Target, an ASCH domain-containing protein from Flavobacteriales: MKVLELTLNKKWFGLIEKGIKTEEYREVKRYWIVRLLSNLEYLTDLEGVKNIGARFKHFDLIRFTNGYSKSSRQITMEFQNILIGQGLPEWGAVEGQEYFVIKIGREVGRQNC

Starting minibinder: QKLTIAEVQEAISMLKAHEASGDGPGPGADEEFEKSMAQIEKVMSSEQKQEFYALMERNDFDAMEELLKKLAQ

Predicted starting complex, target first:
């Protein structure tokens, strides 16, 4: 099983925990291009990603962690899909900005909660 | 050619900040990321790079720091 590991601050982690927030947003920049795209590490920006037709890495699960300690709270969800698009401002997206939009499935477990 | 311990700690702190910034606008951090990664990659073999990126995917920043510290010695 392949797990996408994502860290969230308290605000957004709380909305995931409550089942309210069903998408996560990450900027289309080098760090996330390296983390989310297969065989396209040379791409540097959104324009490059769109021009080549991005291929995403395979994931089965998403693990959200609230912090970087061994005792941080974690919630594991089914991975649905990644697409490039705009996000919802109420969940932290800047209006008009495009993101890697990570679609979140059902909750499958919790740790340290 | 060699990293100092301070440079290792700074690089790991930068990677954590970049990983944590994904919920909102992440202004202009790509240049900082590229500089730090270029510096780190200069001291890693191909196998060490593969290990480092696998650790990054798992958010195992402690293991990433330990790997780089061994290369700094």

All structures and outcomes here are computed predictions, untested in the laboratory.

## Round 1: F61I

What does F61I do in the binder's fourth helix?

Prediction: It ranks lower than the starting design, which stays. Like Phe61, isoleucine rests against target Tyr68, but a ring may suit that aromatic neighbor better. Binder Glu19 also trades hydrogen-bond partners, so the cause is uncertain.

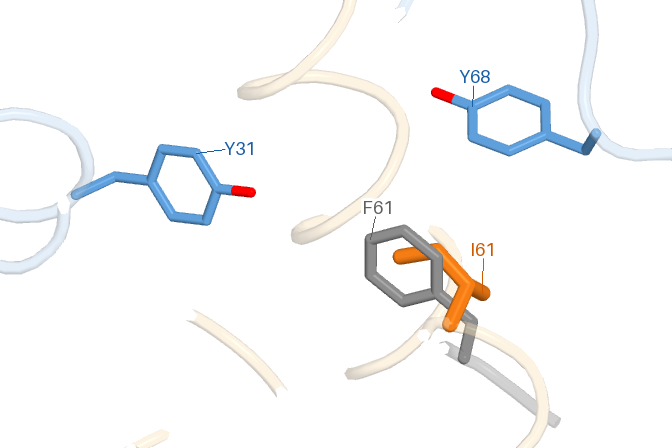
F61I near target Tyr31 and Tyr68, with the old side chain gray, the new one orange and target residues blue. Here and below, any dashes link polar atoms that lie close in one sampled model; the description keeps to bonds found in a majority of the models.

## Round 2: E19Y

How does E19Y fare in the first helix?

Prediction: The design ranks far lower, and no reliable binding pose emerges. Binder Glu19 hydrogen-bonds to target Thr7 and Tyr68 and forms a salt bridge with Arg26. A bulky, neutral ring probably cannot replace the carboxylate in this network.

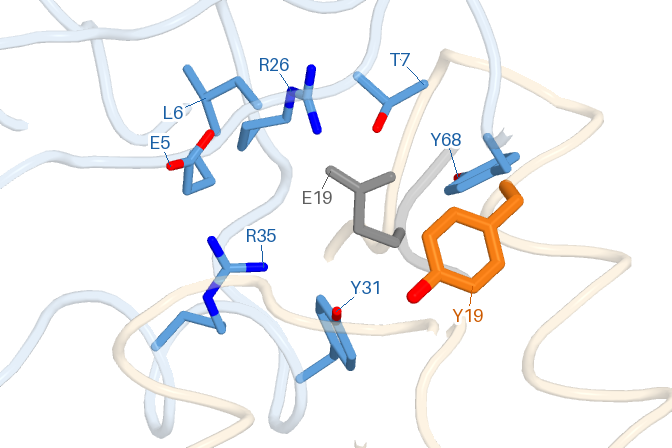
E19Y laid onto the earlier pose, near target Thr7, Arg26 and Tyr68.

## Round 3: N59V

What follows from N59V, in the loop before the fourth helix?

Prediction: It ranks higher and becomes the best design so far. Binder Asn59 hydrogen-bonds to target Glu5, Thr7 and Arg35, whereas valine simply lies against Glu5. Binder Glu19 now reaches target Tyr31 and Arg35, though it also does so in round 1, so that alone cannot explain the gain.

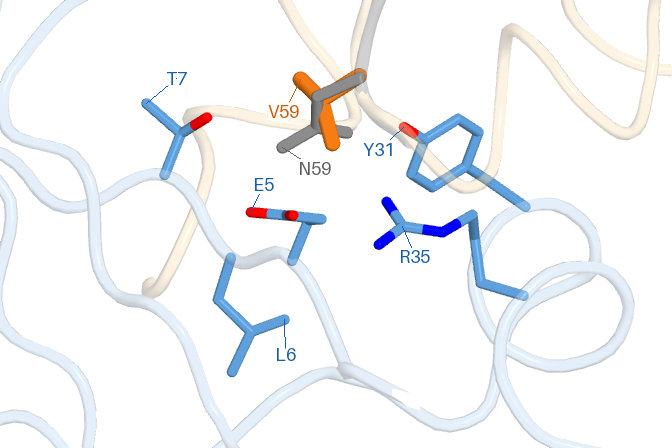
N59V beside target Glu5, Thr7 and Arg35.

## Round 4: G24V

How does G24V affect the loop after the first helix?

Prediction: The variant ranks lower and is dropped. Valine presses against target Glu27, which glycine only grazes, while binder Phe33 loses target Val34. The loop may need glycine's flexibility.

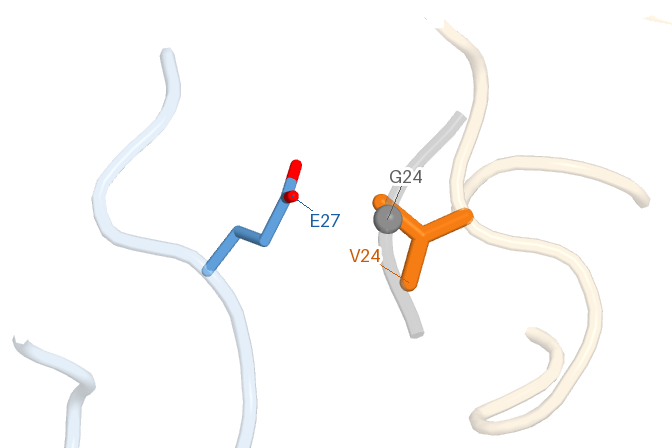
G24V next to target Glu27.

## Round 5: H18Y and D23A

What happens with H18Y in the first helix and D23A in the following loop?

Prediction: The pair ranks higher, and both are kept. Binder Tyr18 retains histidine's contact with target Tyr31, adds Trp32 and hydrogen-bonds to Glu27. Binder Ala23 removes a negative charge near target Glu27, pairs backbones with Tyr25 and touches Tyr99. The pose shifts too, and neither substitution can be credited alone.

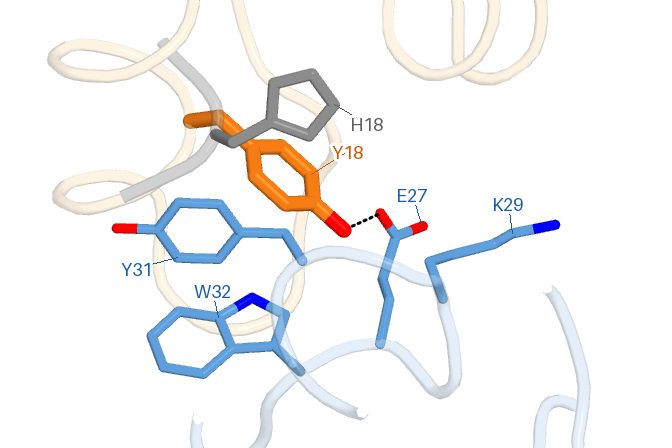
H18Y among target Glu27, Tyr31 and Trp32.

## Round 6: E57D

What comes of E57D in the third helix?

Prediction: This ranks higher, giving a new best design so far. Binder Glu57 forms a salt bridge with target Lys57, and aspartate bridges to both Lys57 and Arg35. The shorter side chain seems to place its charge better between them.

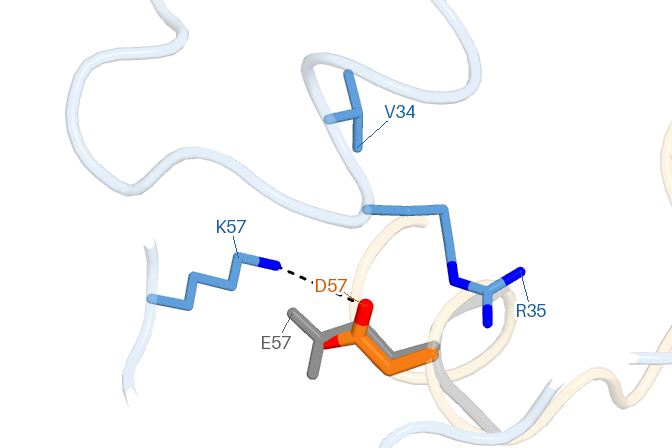
E57D with target Arg35 and Lys57.

## Round 7: S21Q and E34N

How do S21Q in the first helix and E34N in the second fare?

Prediction: Together they rank lower and are set aside. Binder Gln21 gains hydrogen bonds to target Glu27 and Trp32, but binder Tyr18 loses both partners, perhaps through competition. Asn34 gives up glutamate's contact with target Lys29 and its hydrogen bond to the Arg30 backbone. Either change could be responsible.

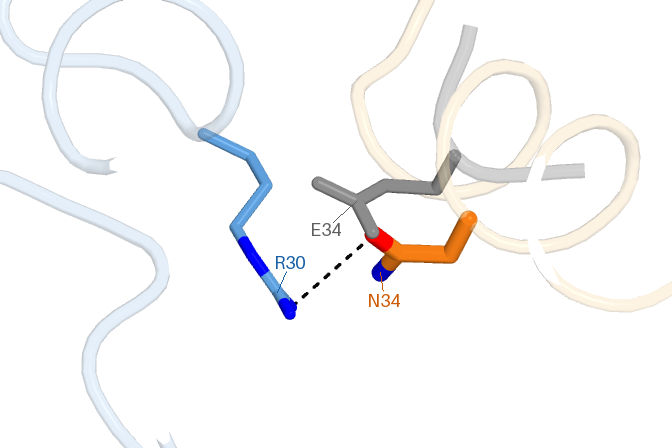
E34N near target Arg30, with the old binder laid onto the new pose.

## Round 8: A20L and D30R

What about A20L in the first helix with D30R in the second?

Prediction: The combination ranks lower, and neither is kept. Binder Leu20 extends alanine's contact with target Tyr68 to Leu8 and Asn9. Binder Asp30 pairs with target Lys29 but sits near the like-charged Glu27; arginine reverses this, exchanging one likely repulsion for another.

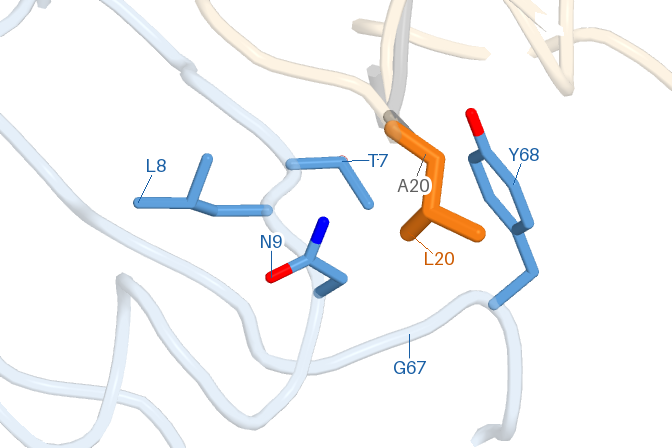
A20L near target Leu8, Asn9 and Tyr68.

## Round 9: E19I and M56Q

What results from E19I together with M56Q in the third helix?

Prediction: The design ranks far lower and has no dependable pose. Isoleucine cannot make binder Glu19's salt bridges to target Arg26 and Arg35. Glutamine puts a polar group where binder Met56 nestles against target Tyr31, Val34 and Arg35. Both are plausible costs.

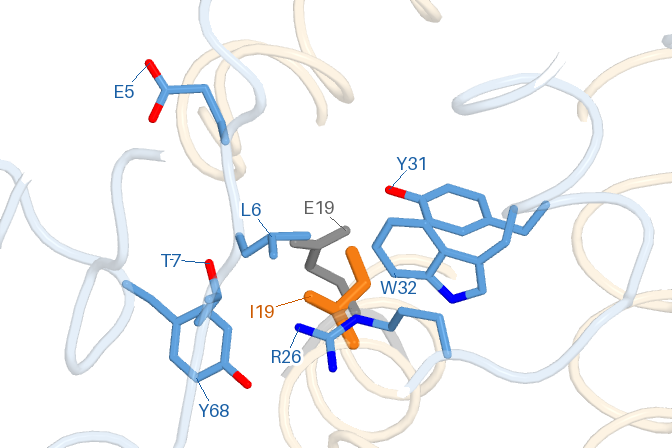
E19I among target Thr7, Arg26, Tyr31 and Trp32.

## Round 10: E19S

How does the small, polar substitution E19S compare?

Prediction: It ranks far lower. Binder Ser19 touches target Tyr31 and hydrogen-bonds to Tyr68, but the salt bridges and the bond to Thr7's backbone vanish. With the tyrosine and isoleucine results, this suggests the position needs glutamate's charge and reach.

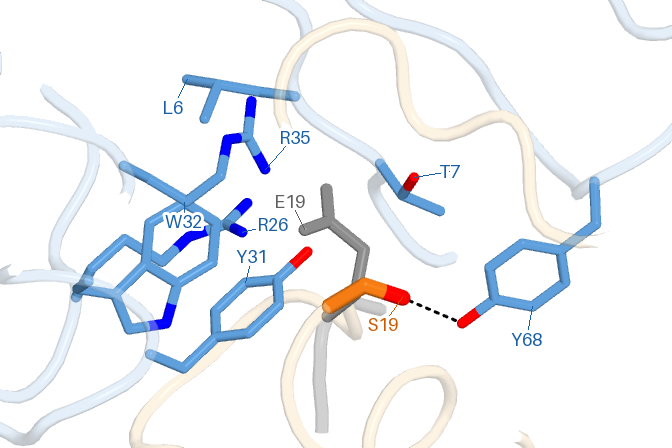
E19S near target Arg26, Tyr31, Arg35 and Tyr68.

## Round 11: A20L

What does A20L do by itself?

Prediction: The ranking is about the same, so Ala20 stays. Leucine adds contacts with target Thr7, Leu8 and Asn9, to no evident benefit. This points to D30R as the likelier cost in round 8.

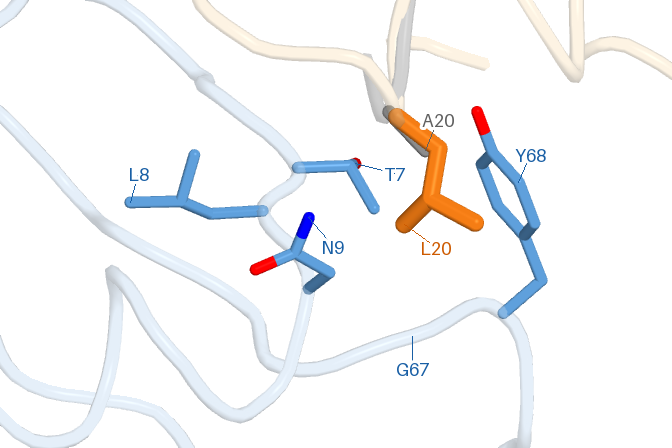
A20L against target Thr7, Leu8, Asn9 and Tyr68.

## Round 12: D30R and M56L

What happens when D30R accompanies M56L?

Prediction: The pair ranks far lower, without a trustworthy pose. Arginine removes the acid that pairs with target Lys29, and branched leucine may fit against target Tyr31 and Val34 less well than flexible methionine. Their effects cannot be separated.

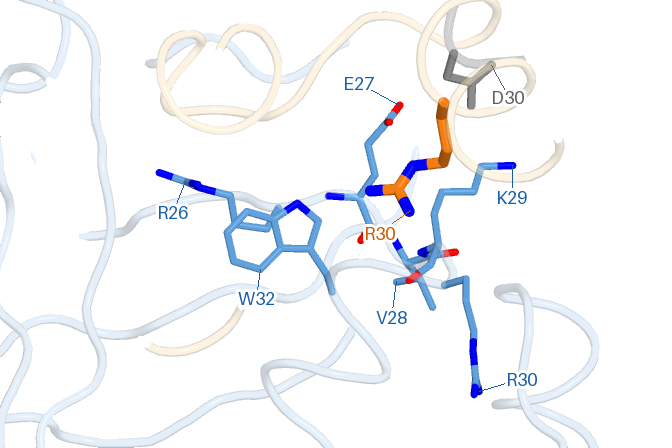
D30R laid onto the earlier pose, near target Glu27, Lys29 and Arg30.

## Round 13: A29V and D30R

How do the second-helix neighbors A29V and D30R fare?

Prediction: They rank far lower. Binder position 29 has no lasting target contact as either residue. Binder Arg30 pairs with target Glu27 in place of Lys29, while binder Tyr18 no longer lies against Glu27 and Glu34 loses Lys29. Arginine may unsettle this patch, though valine could contribute.

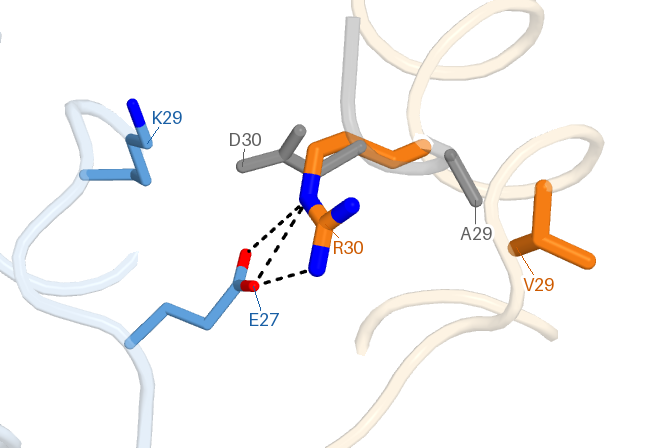
D30R and A29V with target Glu27 and Lys29.

## Round 14: S46G

What is the effect of S46G in the third helix?

Prediction: The design ranks about level, and Ser46 is retained. Neither serine nor glycine makes steady contact with the target, which fits the lack of change.

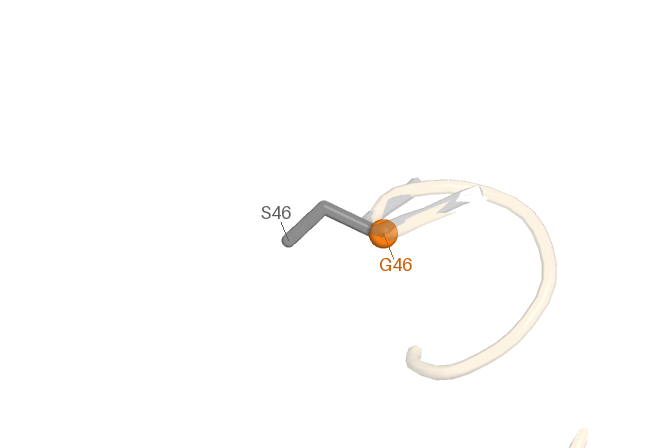
S46G, with no target residue close enough to draw.

## Round 15: S21Q and M56L

What do S21Q and M56L do together?

Prediction: This variant ranks far lower. Binder Gln21 only brushes target Asn9. Leu56 keeps target Tyr31 and Arg35 but loses Val34 and the backbone hydrogen bond to Arg35. Every design replacing Met56 ranks far lower, suggesting it matters, although each carries a second substitution.

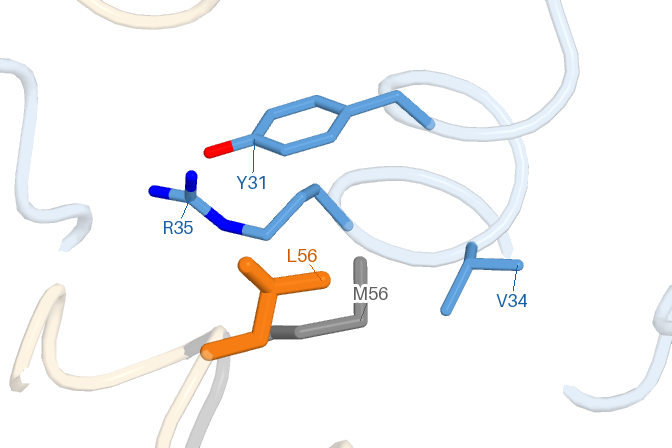
M56L against target Tyr31, Val34 and Arg35.

## Round 16: E10Q

How does E10Q fare in the first helix?

Prediction: It ranks far lower. Neither residue contacts the target steadily, and the only change noted is an added hydrogen bond from binder Glu19 to target Thr7. The contacts do not explain the drop.

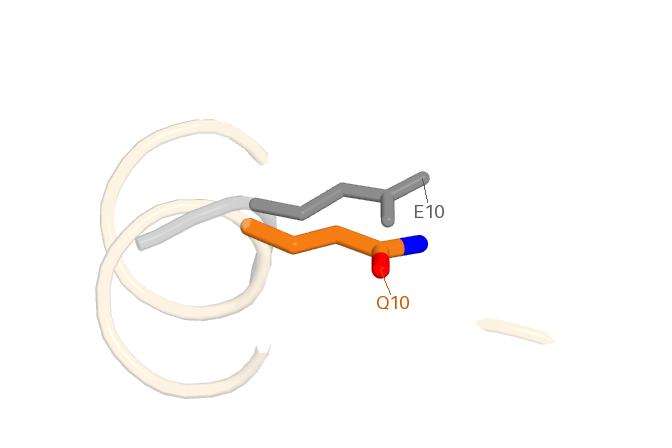
E10Q, with no target residue near enough to show.

## Round 17: A23L and F61Y

What comes of A23L in the loop with F61Y in the fourth helix?

Prediction: The two rank far lower and are not kept. Binder Leu23 lies against target Tyr25 and Tyr99 but loses alanine's backbone pairing with Tyr25. Tyr61 stays on target Tyr68 and adds a hydrogen bond to Tyr31. The lost pairing may be the cost, but neither substitution is tested alone.

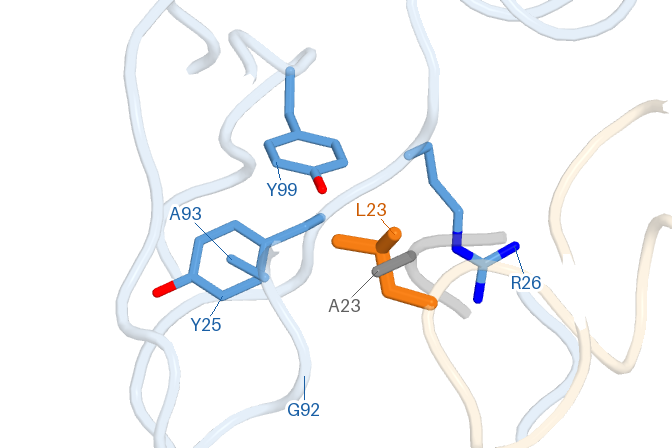
A23L near target Tyr25 and Tyr99.

## The final design

The best design overall comes from round 6 and carries H18Y, D23A, E57D and N59V. It ranks far higher than the start, with a confidently predicted interface.

Final sequence: QKLTIAEVQEAISMLKAYEASGAGPGPGADEEFEKSMAQIEKVMSSEQKQEFYALMDRVDFDAMEELLKKLAQ

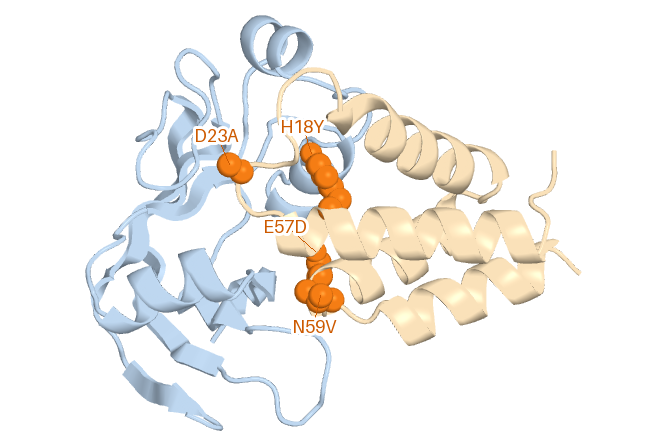
The final complex, with the target pale blue, the binder pale orange and side chains that differ from the start as orange spheres.

## What this target wants

The predictions most clearly favor glutamate at binder position 19, pairing with target Arg26 and Arg35 and hydrogen-bonding to Thr7 and Tyr31. They also favor aspartate at 57, between target Arg35 and Lys57, and nonpolar valine at 59.

Around target Tyr31, the favored design places binder Leu15, Tyr18, Met37 and Met56, while Phe61 rests on target Tyr68. In the loop, it has small residues: Ala23, pairing backbones with target Tyr25, and Gly24. Support for Tyr18, Ala23 and Met56 comes only from paired substitutions.

The predictions argue against replacing binder Glu19, against valine at 24 or isoleucine at 61 and, less directly, against arginine at 30 or replacing Met56. Glu10 is also best left alone, although it makes no steady target contact. Added contacts do not guarantee a higher rank, as leucine at 20 shows.